Nanobody design against a recombinase zinc beta ribbon protein

An arginine on a loop of the target, right beside a tryptophan, was the landmark of this site: a positive charge next to a broad aromatic surface. The target was a recombinase zinc beta ribbon domain-containing protein, possibly just one domain of it, and the binder was a nanobody. All structures and binding effects here were computed rather than measured, and may be mistaken.

Target sequence: MILGKCPCCGGNVLSQTITARGQKVHLYHCEHAIKERDVNDDYVFSATSTCRFQVYSNALLRWNKRSLSELEMKKLLQEGQIVVRLHGKKGTREYFKYVVTNPEYGVSILWDREVV

Starting nanobody, numbered sequentially along the chain: EVQLVESGGGLVQPGGSLRLSCAASGFTVSTYDMAWFRQAPGKEREGVSGIDPGGFTAYYADSVKGRFTISSDNAKNTVYLQMNSLRPEDTAVYYCARYDLEDLIEGRDSEDSYWGKGTLVTVSS

That arginine, R62, formed salt bridges with the nanobody's D33 and D100. Its neighbour W63 met the nanobody's T57, L101 and E102. Each candidate carried one substitution and was compared with the working design, the best found up to that point.

1. The first candidate, E106Q in CDR3, ranked about the same as the starting design and was set aside. Glutamate had formed a salt bridge with target R93 and a hydrogen bond with target Y95. Neutral glutamine kept only a hydrogen bond to R93, while the nanobody's E102 gained one to the backbone of target K89, perhaps offsetting the loss.

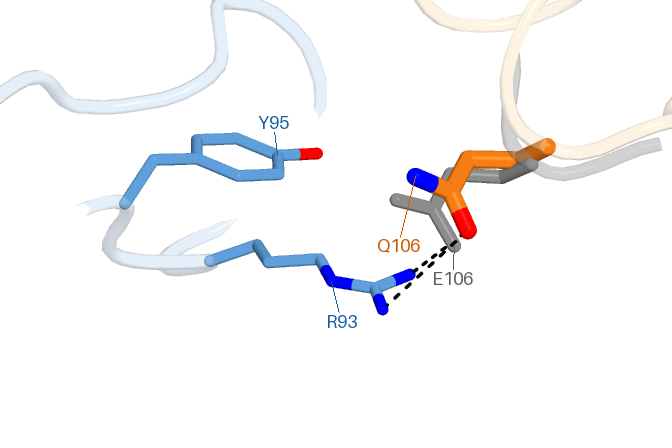
E106Q beside target R93 and Y95, with the old side chain gray, the new one orange and target residues blue. The close-ups each come from a single predicted structure, whose polar contacts are dashed; the text counts only contacts that most of the models share.

2. E106G made a far poorer predicted binder. Glycine has no side chain to reach target R93 or Y95, and it also loosens the backbone. The complex could not be modelled with confidence, so either effect might have been responsible.

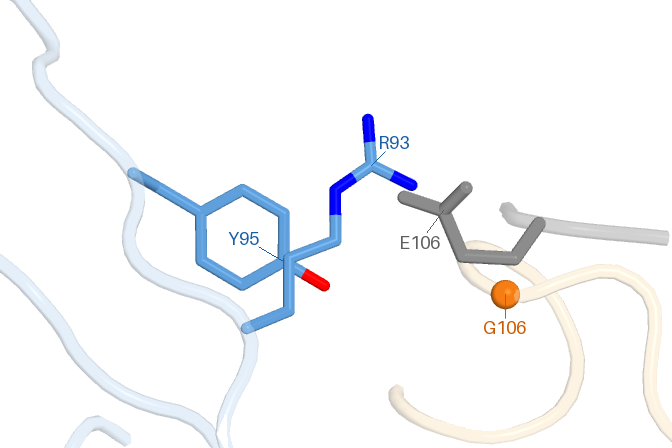
E106G with target R93 and Y95.

3. E106R was predicted to be strongly deleterious and gave no reliable pose. It put a positive charge where glutamate had paired with target R93, making repulsion a plausible cause. So far, the position seemed to suit a glutamate-sized polar group without positive charge.

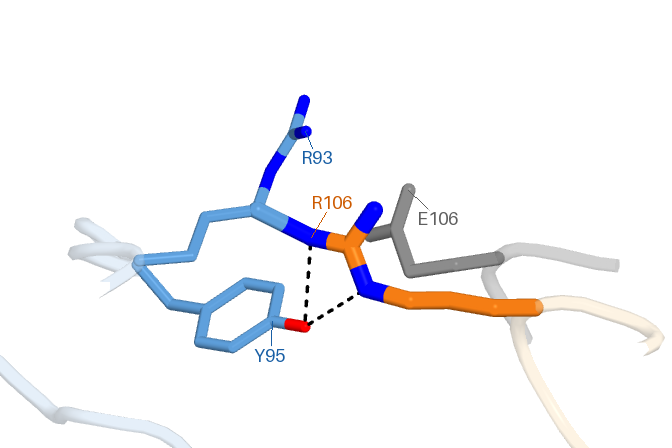
E106R with target R93 and Y95.

4. With P53G in CDR2, the candidate ranked higher and became the working design. Proline had only grazed target R62, and glycine made no consistent contact, but the nanobody's T57 now packed against target W63. Removing the rigid ring may have let the loop settle more comfortably.

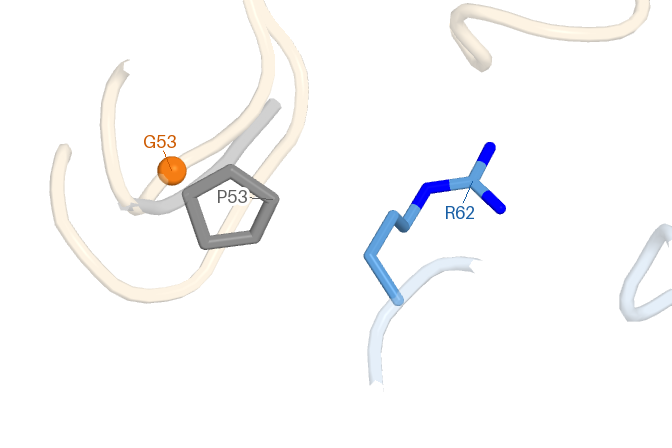
P53G with target R62.

5. G55L, also in CDR2, ranked far worse. Glycine had only brushed target Y105, and with leucine the nanobody could not be placed confidently. The loop may have lacked room for a side chain, or needed a backbone shape that glycine adopts most easily.

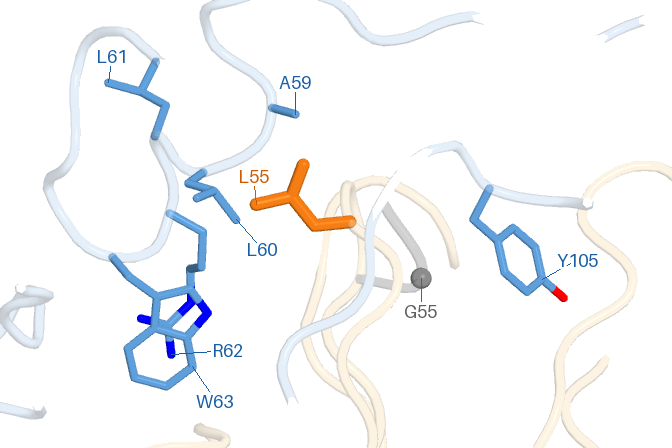
G55L with target A59, L60, L61, R62, W63 and Y105.

6. T57D in CDR2 was a much poorer predicted binder. Threonine had hydrogen-bonded to target W63 while resting against both W63 and W111. Aspartate left no trustworthy pose, possibly because it lacked threonine's methyl and hydroxyl groups and brought a charge against the aromatic rings.

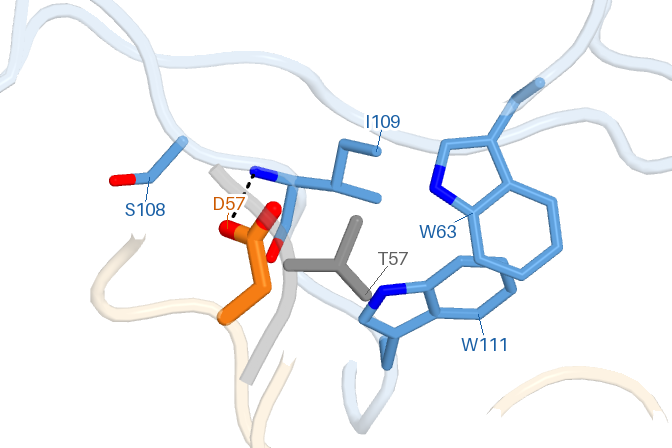
T57D with target W63, S108, I109 and W111.

7. E102L in CDR3 ranked far lower. Glutamate had lain against target W63 and Y95 and hydrogen-bonded to Y95. Leucine could offer a nonpolar surface but no such bond, and the lack of a dependable pose suggested that the polar tip mattered.

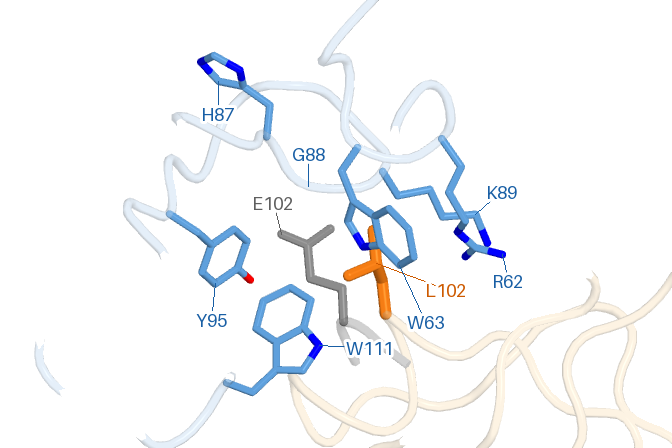
E102L with target R62, W63, H87, G88, K89, Y95 and W111.

8. E106Q, now on the design carrying P53G, ranked worse. The salt bridge to target R93 disappeared, and glutamine merely skimmed target Y95. CDR2 rearranged too: the nanobody's F56 left target Y105 and V107 for target Y56, losing its backbone hydrogen bond to target I109. New contacts from the nanobody's T57 and Y60 apparently did not compensate. A substitution's effect could thus depend on its background.

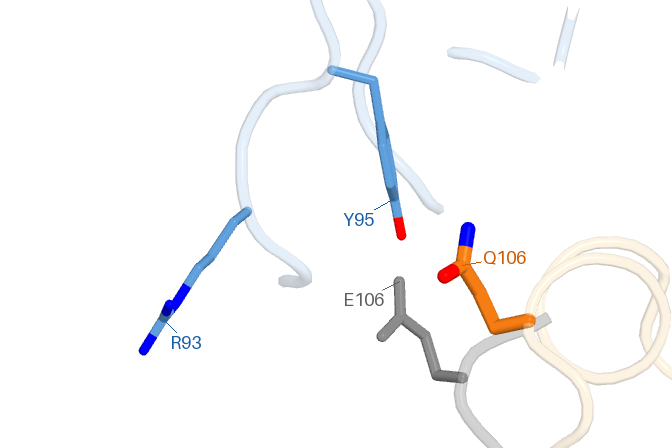
E106Q with target R93 and Y95.

9. Y59I in CDR2 was predicted to be beneficial and joined P53G in the working design. Tyrosine had made only glancing contact with target W111 and D112, whereas isoleucine packed against W111. Its compact, branched hydrocarbon probably fitted the ring better, even though the nanobody's E102 lost its hydrogen bond to target Y95.

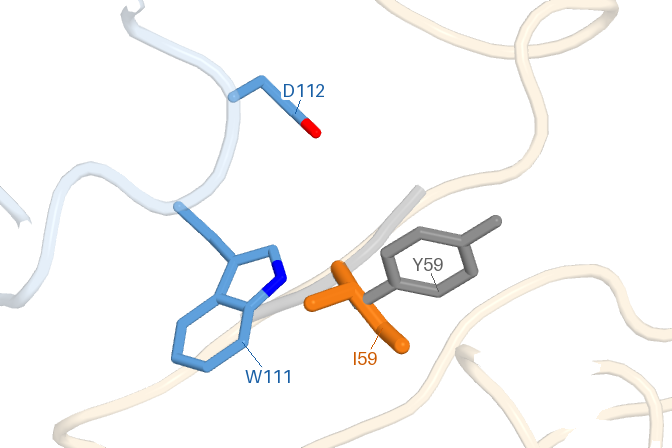
Y59I with target W111 and D112.

10. E102L, repeated on this new working design, was again a far poorer predicted binder. Here glutamate had formed a salt bridge with target R62, hydrogen-bonded to the backbone of K89 and nestled against W63 and G88. Leucine produced no convincing pose. In both backgrounds, it removed a carboxylate that had polar partners.

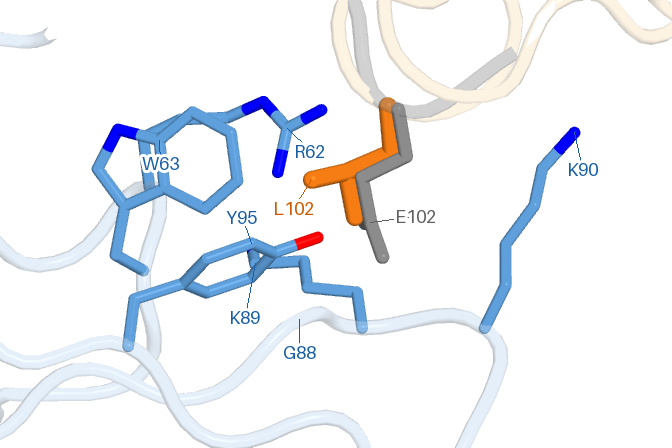
E102L laid onto the earlier design's pose, with target R62, W63, G88, K89, K90 and Y95.

11. F56A in CDR2 was predicted to be neutral, so phenylalanine stayed. Alanine gave up the ring's contacts with target A59 and Y105, but still touched V107 and kept the backbone hydrogen bond to I109. The main chain seemed to matter more here than the large side chain.

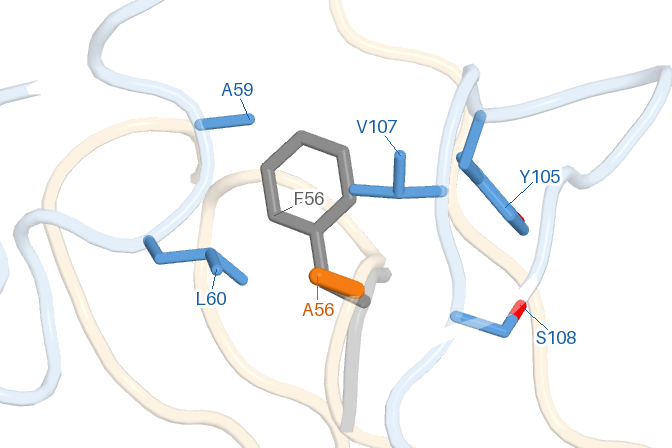
F56A with target A59, L60, Y105, V107 and S108.

12. The candidate with T57L ranked lower. Leucine packed against target L60, W63 and V107, but lost threonine's hydrogen bond to W63 and its contact with W111. The nanobody shifted, gaining contacts with target Y105 and I109 through other residues while its D33 stopped packing against R62. Together with T57D, this suggested that the spot suited a small, uncharged side chain with a hydroxyl.

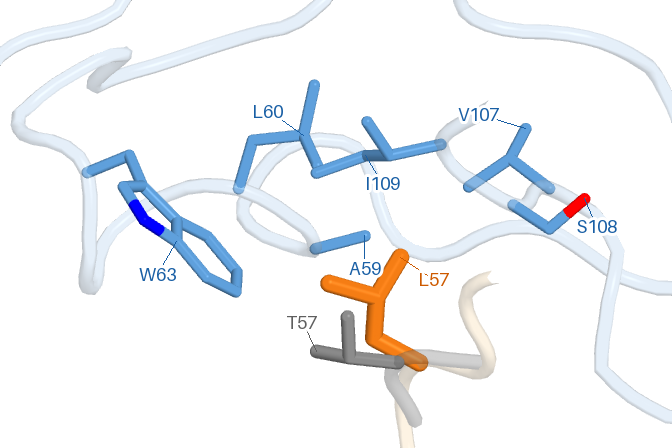
T57L with the old binder laid onto the new pose, showing target A59, L60, W63, V107, S108 and I109.

13. D52E in CDR2 ranked much worse. Aspartate had only lightly touched target R62 and W63, while the longer glutamate formed a salt bridge with R62. However, the nanobody's D33 lost its packing against R62, and its F56 left target A59 and V107, gaining a backbone hydrogen bond to S108. The added salt bridge apparently came at the expense of the surrounding fit.

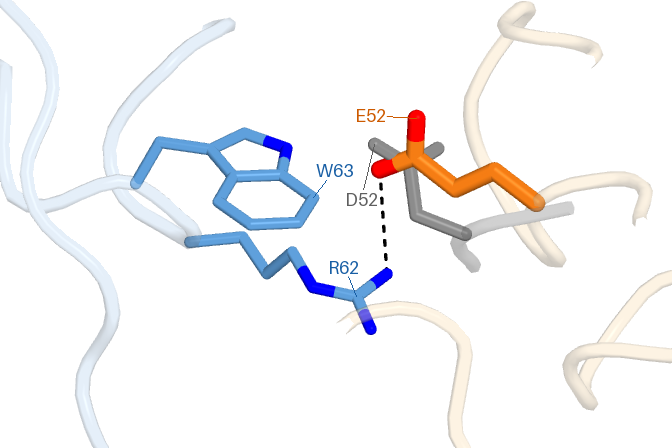
D52E with target R62 and W63.

14. For G55I, the prediction was strongly deleterious. Where glycine had scarcely met target Y105, isoleucine packed against A59 and I109 and made a backbone hydrogen bond to S108. Yet the nanobody's F56 lost its packing with target A59 and V107, as did its D33 with R62. As with leucine, bulk here seemed incompatible with the loop's existing arrangement.

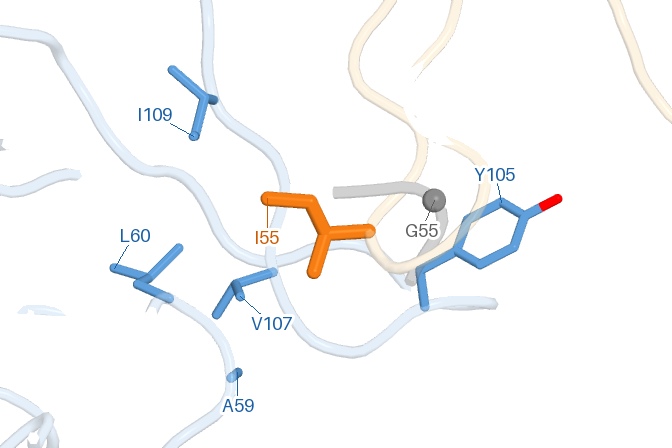
G55I with target A59, L60, Y105, V107 and I109.

15. D33W in CDR1 gave a far poorer predicted binder, with no well-defined pose. Aspartate had sat against target R62 in a salt bridge. Tryptophan can stack with arginine, but here the lost charge, the added bulk or both probably outweighed that possibility.

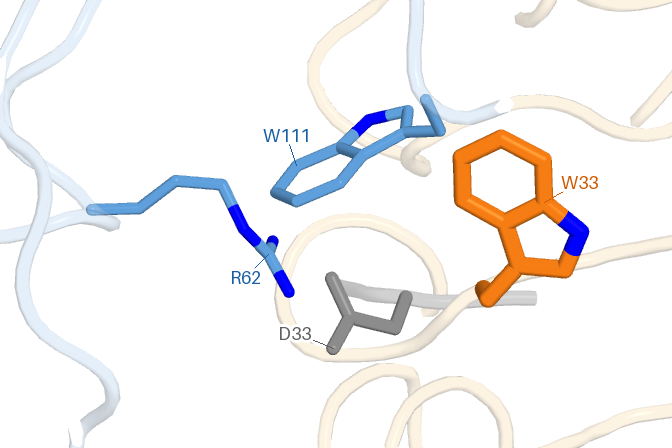
D33W with target R62 and W111.

16. E102S ranked far lower and could not be positioned reliably. Serine is polar, but it is uncharged and probably too short to replace glutamate's links to target R62 and the K89 backbone. Alongside the leucine results, this pointed to a need for both reach and a carboxylate.

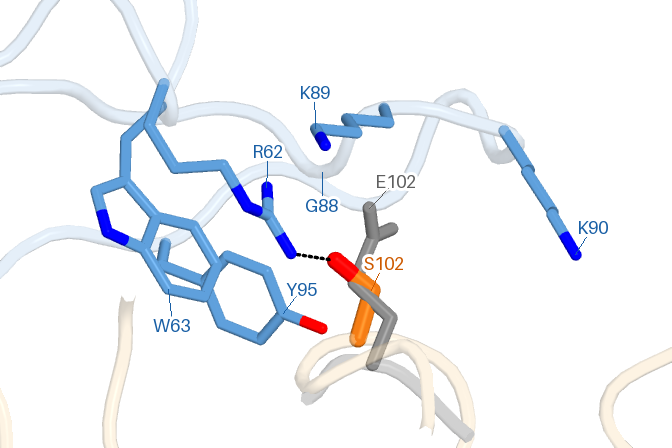
E102S with target R62, W63, G88, K89, K90 and Y95.

The best design overall carried P53G and Y59I. It ranked far better than the start, and its interface was modelled with confidence.

Final sequence: EVQLVESGGGLVQPGGSLRLSCAASGFTVSTYDMAWFRQAPGKEREGVSGIDGGGFTAIYADSVKGRFTISSDNAKNTVYLQMNSLRPEDTAVYYCARYDLEDLIEGRDSEDSYWGKGTLVTVSS

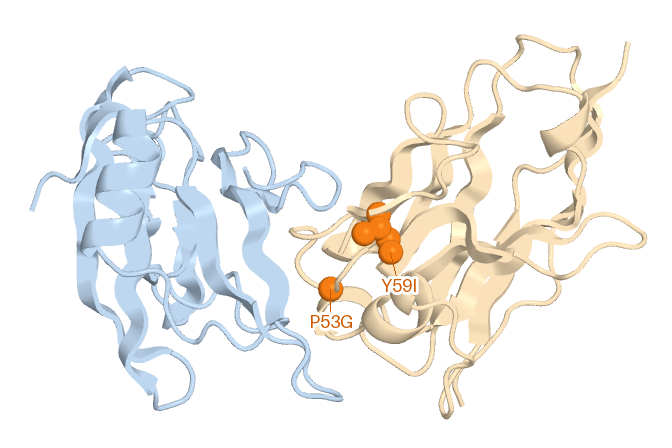
The whole final complex, with the target pale blue, the binder pale orange and side chains that differ from the start as orange spheres.

The predictions favored acidic side chains facing the target's basic loops. The nanobody's D33, D100 and E102 paired with target R62, its D103 with K90, and its E106 with R93. Substitutions supported keeping the acids at 33, 102 and 106, although glutamine at 106 was tolerated in the starting background. D100, D103 and the framework K65, which paired with target D112, went untested.

Against target W63 and W111, the models favored threonine at nanobody position 57 and isoleucine at 59, with the untested L101 and I105 adding nonpolar cover. CDR2 did best with glycine at 53 and 55 and the shorter acid at 52. Position 56 accepted phenylalanine or alanine, both of which kept the backbone bond to target I109. The predictions argued against bulk at 33 or 55, aspartate or leucine at 57, removal of the carboxylate at 102, glycine or arginine at 106, and new contacts gained by displacing the existing ones.